# Interface mutations in a minibinder against a Cytophagales anti-sigma factor antagonist

The binder covered a mostly helical surface of the anti-sigma factor antagonist from Cytophagales, where a patch of leucine, isoleucine and valine side chains lay beside a more polar rim. All structures and effects on binding described here were predicted by computation, and none was measured experimentally.

Target sequence: MEVKFTEEEKNYIISIDGDLDASSSIKLDKVLAKAIGENRNPILVDCNCLDYISSPGIGVFTSHLQECESRNINLILYGMNDKVLKVFRILGLDEIIPITTTKDEAKSRAK

Starting binder sequence: MSKRERILEIFRRVFREILGEDPDEYDLDLAMAGYVLVRNIDDEEEIERILREFVRGMKEIRDNQ

In silico complex, binder last:
């Protein structure tokens, strides 16, 4: 699993490639925590190459929600495949974490 | 007892009722997501209802993988 980040205008984009399991979630958590600590806003998470997500992987996103709210940081996920999206929907997390289909939609929602 | 501890206590009870076993380390990691769903709710009956749906979702994911 690889985690990369880029900047596009004001958008801080974190791209995930592979599986989010217990060990790989540590890498994502470090990148996300750093972006939040630097007050990056918006933070867009590119899930187009995210193949699988485990409970630790979901926990990375949910553990940072309160801090994002207090800092007024827009955290938006996009590009999930049907399998990953179904996990979020079954758990009801799509109601509390912004998820869009495309990068353009994520950028538009972040405005 | 903190609200977080109370919510975890409800989660463990509901988990055992629905799945017939105690939650392991991975199940408890996912419990943090359940906490986020109910952290702003005061009504314990509503908290329990939501956590039951959450745990049923965990069971569905487990049964389909």
């Amino acid at each position: 699993m690889e985690v990369k980040f880029t900047e596009e205008e004001k958008n801080y984009i974190i791209s995930i490639d592979g599986d989010l399991d217990a060990s790989s979630s540590i890498k994502l958590d470090k990148v996300l925590a750093k972006a939040i600590g630097e007050n990056r806003n918006p933070i867009l998470v590119d899930c187009n190459c995210l193949d699988y997500i485990s409970s630790p992987g979901i926990g990375v996103f949910t553990s940072h929600l309160q801090e994002c709210e207090s800092r007024n940081i827009n955290l938006i996920l996009y590009g999930m495949n049907d399998k990953v999206l179904k996990v979020f929907r079954i758990l009801g997390l799509d109601e509390i974490i912004p998820i869009t289909t495309t990068k353009d939609e994520a950028k538009s929602r972040a405005k | 007892m903190s609200k977080r501890e109370r919510i975890l206590e409800i989660f463990r009870r509901v988990f055992r009722e629905i799945l017939g076993e105690d939650p392991d380390e991975y199940d408890l990691d996912l419990a943090m997501a359940g906490y986020v769903l109910v952290r702003n709710i005061d009504d314990e009956e509503e908290i329990e209802r939501i956590l039951r749906e959450f745990v049923r979702g965990m069971k569905e994911i487990r049964d389909n993988q």

The 65-residue binder met this surface mainly through its second and third helices. Each mutant was made from the incumbent, the best design up to that point, and was ranked against it. Residues belong to the binder unless identified as the target's.

## Helix 2 and the flanking contacts

The double mutation L37W/E60F was predicted to weaken binding greatly and was dropped. In the starting design, L37 in helix 2 rested against target I96, and E60 in helix 3 against target I90. The mutant could not be placed reliably on the target. Two bulky aromatic rings may have been hard to accommodate, but their effects could not be separated.

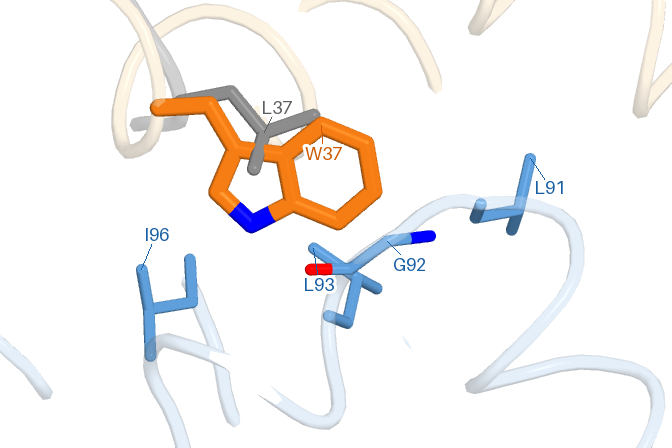
L37W is shown near target L91, G92, L93 and I96, with the mutant overlaid on the earlier pose, the old side chain gray, the new one orange and target residues blue. Only one of the repeated predictions is pictured each time, with dashes for its possible hydrogen bonds; the text counts only contacts that most of the models share.

The L30I mutant ranked far higher and became the incumbent. Both leucine and isoleucine at this helix 2 position lay against target S55 and I58, while M32 gained a contact with target Q66. Isoleucine is similarly hydrophobic but branches closer to the backbone, a shape that may have fitted better. The contacts alone did not explain so large a gain.

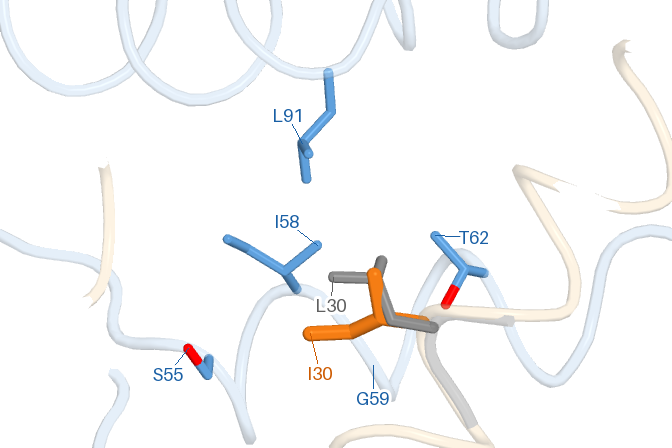
L30I is shown with target S55, I58, G59, T62 and L91, with the old binder overlaid on the new pose.

With Y26T, predicted binding was stronger, and the mutation was carried forward. In the incumbent, this helix 2 tyrosine touched target P56, whereas threonine met both target S55 and P56. The compact side chain may have sat more closely against the start of that target helix than the ring could.

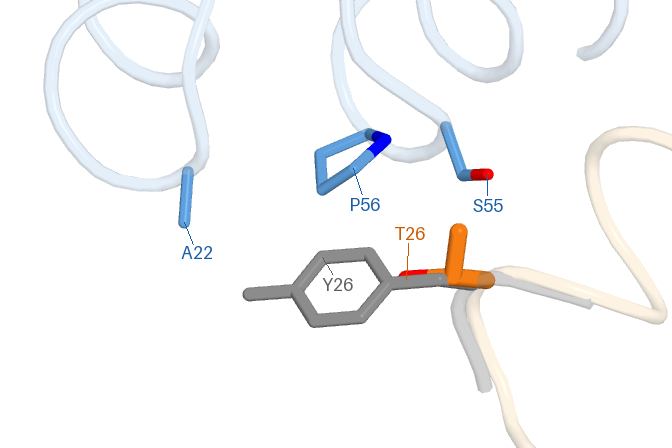
Y26T is shown beside target A22, S55 and P56.

R4T/R39W ranked far lower and was not kept. The hydrogen bond from R4 in helix 1 to target Q66 disappeared, and the salt bridge from loop residue R39 to target E69 gave way to a glancing tryptophan contact. New contacts of M32, V36 and Q65 with target S63, L65 and Y52, respectively, did not compensate. Long, charged arginines probably suited this polar rim better, although neither mutation was tested alone.

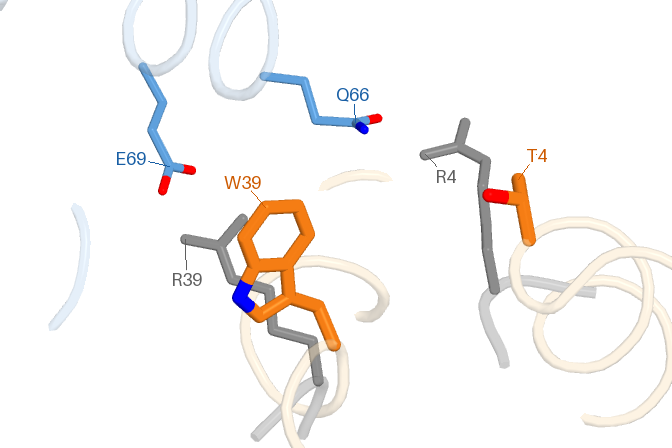
R4T and R39W are shown with target Q66 and E69.

A33G/I50K was predicted to strengthen binding, and both mutations joined the incumbent. A33 in helix 2 had pressed on target T62, whereas glycine only grazed target T62, L65, L93 and I96. Nearby, V36 gained target L65 and L37 gained target G92, suggesting that removal of the methyl group let the helix settle closer. Position 50 in helix 3 had no consistent target contact before or after, but the gain could be credited only to the pair.

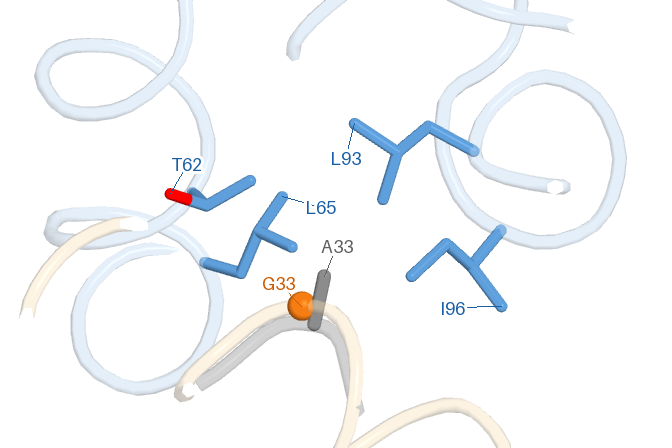
A33G is shown among target T62, L65, L93 and I96.

## The hydrophobic patch and its edge

E60I left predicted binding essentially unchanged, so E60 stayed. The glutamate had leaned on target I90, which isoleucine only brushed. A more hydrophobic side chain apparently offered little at a position from which it scarcely reached the target.

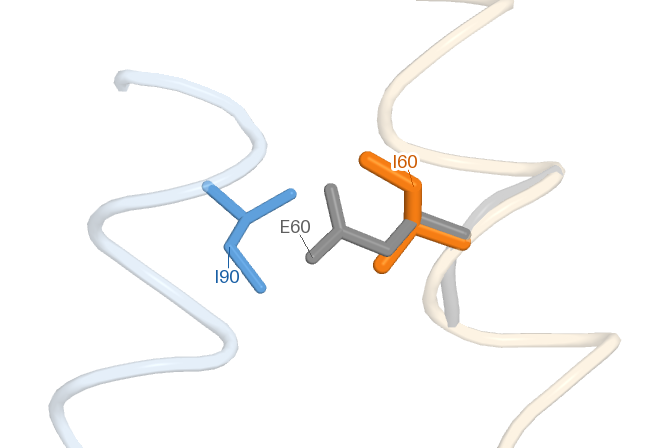
E60I is shown next to target I90.

Predicted binding was weaker with I61H, which was set aside. I61 in helix 3 had nestled among target I58, V87, I90 and L91. Histidine kept target I58 and V87, added target S54 and formed a hydrogen bond to the backbone of target I53, but lost target I90 and L91. Although M58 picked up target L91, the new interactions seemingly did not repay the loss of aliphatic packing.

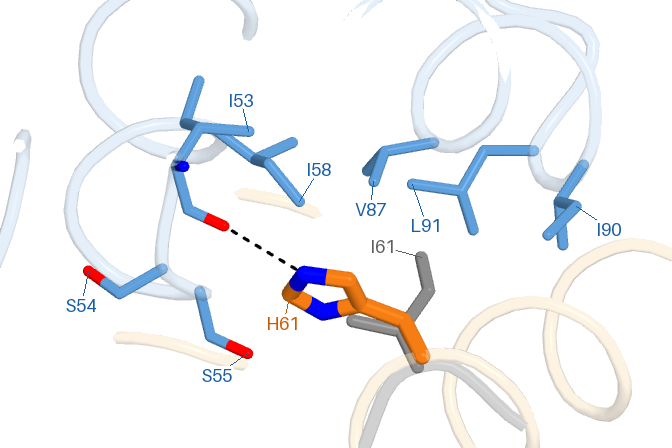
I61H is shown with target I53, S54, S55, I58, V87, I90 and L91.

The G33V mutant ranked far lower, and glycine was retained. Valine made firm contact with target T62, L93 and I96, which glycine had only skimmed, and M32 gained target Q66. However, Y35, V36 and L37 lost their respective contacts with target Q66, L65 and G92. The branched side chain probably acted as a wedge, improving its own packing while displacing the next turn of helix 2.

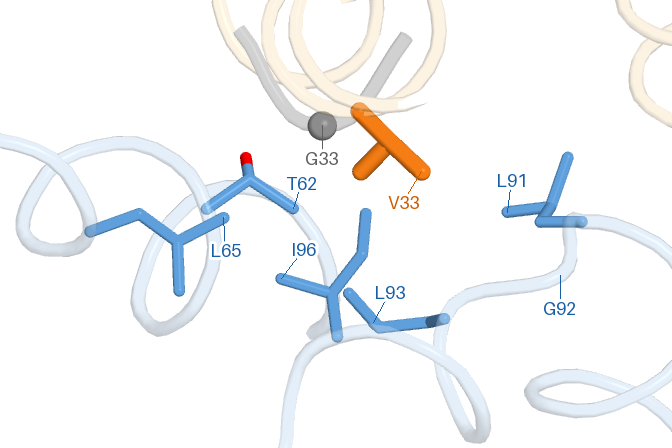
G33V is shown among target T62, L65, L91, G92, L93 and I96.

I61E was predicted to weaken binding and was discarded. Of the isoleucine's partners, target I58, V87, I90 and L91, glutamate kept only target V87, and M58 again took up target L91. A carboxylate is costly to bury among nonpolar groups. Together with I61H, this suggested that the site preferred a hydrophobic side chain to a polar one.

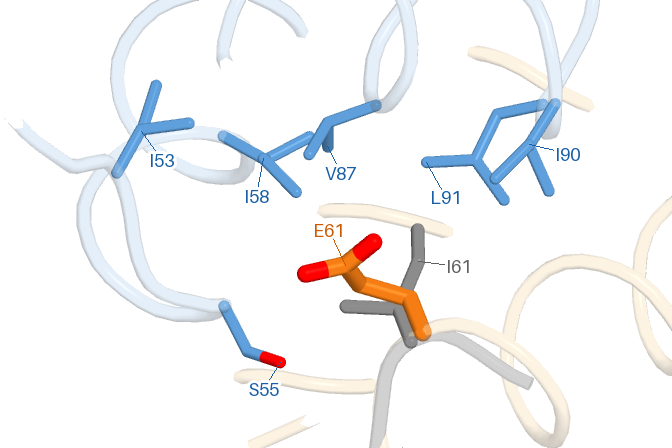
I61E is shown with target I53, S55, I58, V87, I90 and L91.

## The polar rim and other peripheral contacts

R4K/E60I ranked about level with the incumbent and did not replace it. Lysine preserved the hydrogen bond that arginine had made to target Q66, which M32 also came to touch. Isoleucine at position 60 again loosened the contact with target I90, as it had alone with no evident cost.

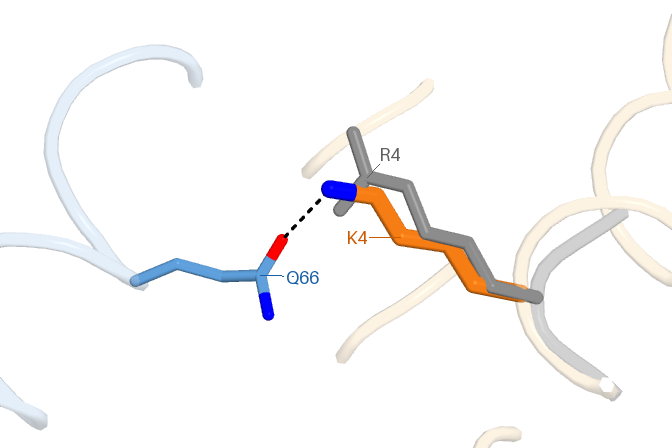
R4K is shown beside target Q66.

D29E made no appreciable difference to predicted binding and was not adopted. Both acids at this helix 2 position lay against target G59 and S63, with a backbone hydrogen bond to target T62. A bond made through the backbone need not depend on side-chain length, which may explain why the extra methylene was tolerated.

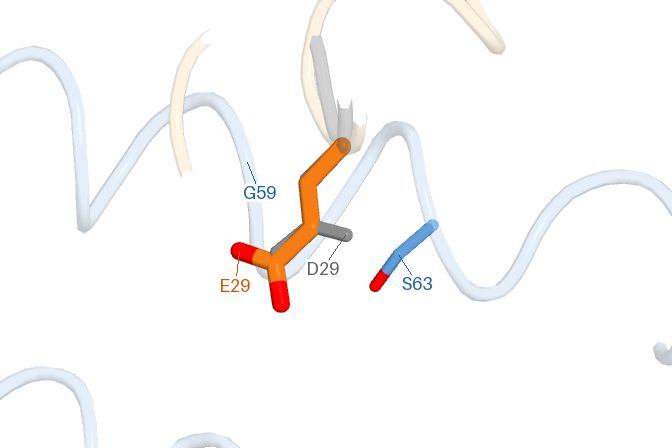
D29E is shown with target G59 and S63.

For R4K alone, predicted binding was about the same, and arginine remained. The hydrogen bond to target Q66 persisted, and M32 again gained a contact there. Either long, positively charged donor appeared able to serve the glutamine's amide.

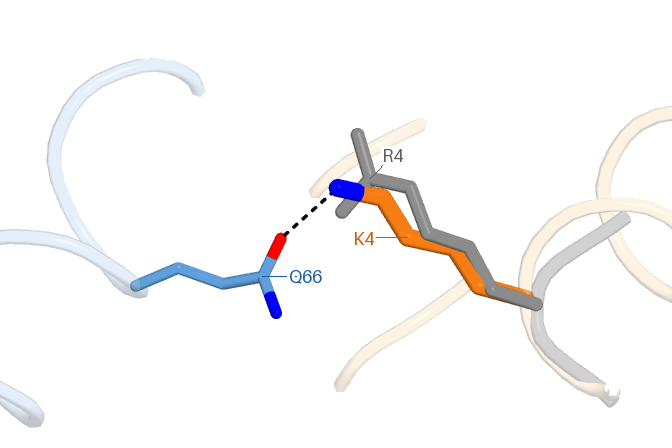
R4K is shown with target Q66.

## Where helices 2 and 3 face the target

F54V was predicted to weaken binding sharply and was rejected. The phenylalanine in helix 3 had rested on target L91, which valine hardly reached, and a new contact between M58 and that leucine did not make up for it. The shorter side chain probably left a gap in the hydrophobic interface, and may also have supported the binder's own fold less well.

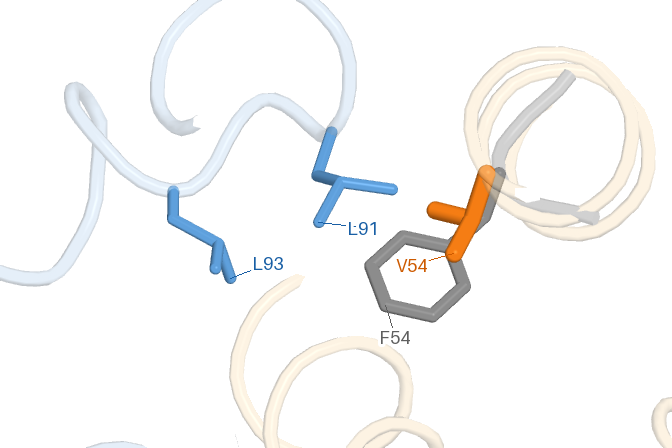
F54V is shown near target L91 and L93.

The D29N mutant ranked on a par with the incumbent, which stayed in place. Like aspartate, asparagine touched target G59 and S63 and kept the backbone hydrogen bond to target T62. Taken with D29E, this implied that neither the negative charge nor the exact length mattered much here.

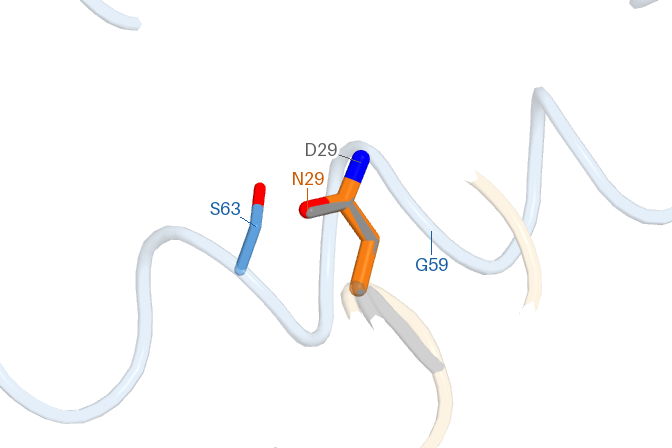
D29N is shown beside target G59 and S63.

With G57L, predicted binding was far weaker, so glycine was kept. G57 in helix 3 had made only faint contact with target I90 and L91. Leucine engaged target I90 directly, but E60 and I61 both lost it. As at position 33, added bulk seemed to hold neighboring residues away from the target.

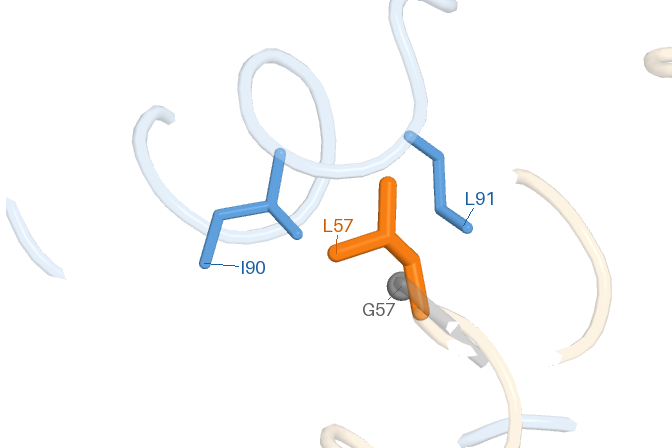
G57L is shown with target I90 and L91.

I30Q/G57Y ranked far lower and was not carried forward. I30 had lain against target S55 and I58, with G57 just reaching target I90 and L91, but the mutant gave no dependable binding arrangement for comparison. A polar amide beside target I58 and a large ring in place of glycine were both plausible causes, and their shares remained unresolved.

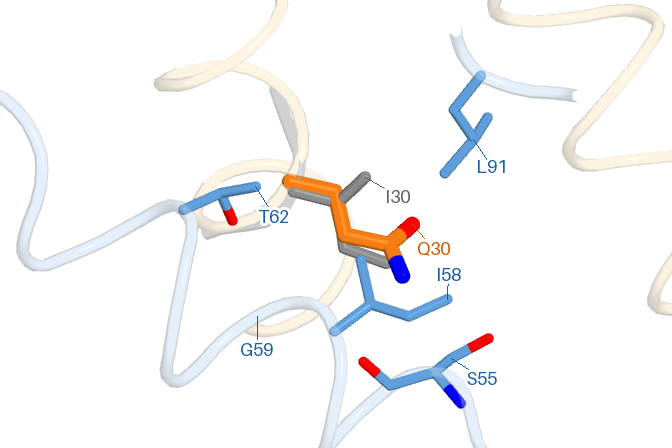
I30Q is shown with target S55, I58, G59, T62 and L91, with the mutant overlaid on the earlier pose.

## The interface as a whole

The best design overall carried Y26T/L30I/A33G/I50K. It ranked far higher than the starting design, and its interface was predicted with confidence.

Final binder sequence: MSKRERILEIFRRVFREILGEDPDETDLDIAMGGYVLVRNIDDEEEIERKLREFVRGMKEIRDNQ

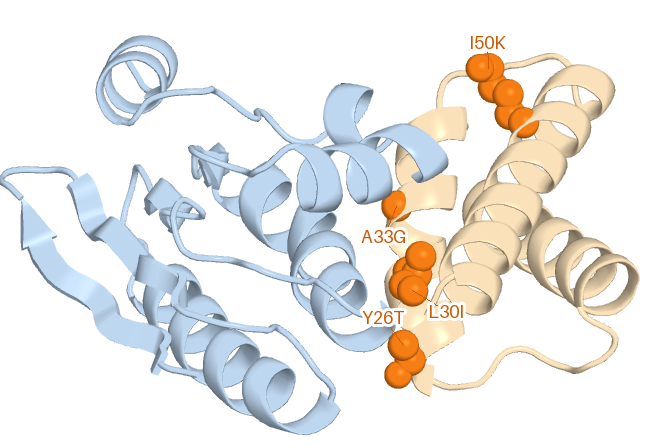
The whole final complex is shown with the target pale blue, the binder pale orange and the side chains that differ from the start as orange spheres.

The predictions favored a closely fitted hydrophobic center, with isoleucine at position 30 against target S55 and I58, a large nonpolar ring at 54 against target L91, and isoleucine at 61 among target I58, V87, I90 and L91. V36 and L37 extended this packing to target L65 and I96. Glycine was preferred to the bulkier replacements at 33 and 57, probably because it allowed the helices to approach closely.

Around that center, the predictions favored compact threonine at 26 and a long hydrogen-bond donor at 4 for target Q66, kept together with R39 opposite target E69. Position 29 accepted aspartate, glutamate or asparagine, and position 60 accepted glutamate or isoleucine. The changes to avoid for predicted binding were added bulk at 33 or 57, a small side chain at 54, a polar one at 61, removal of both rim arginines, and paired aromatics at 37 and 60.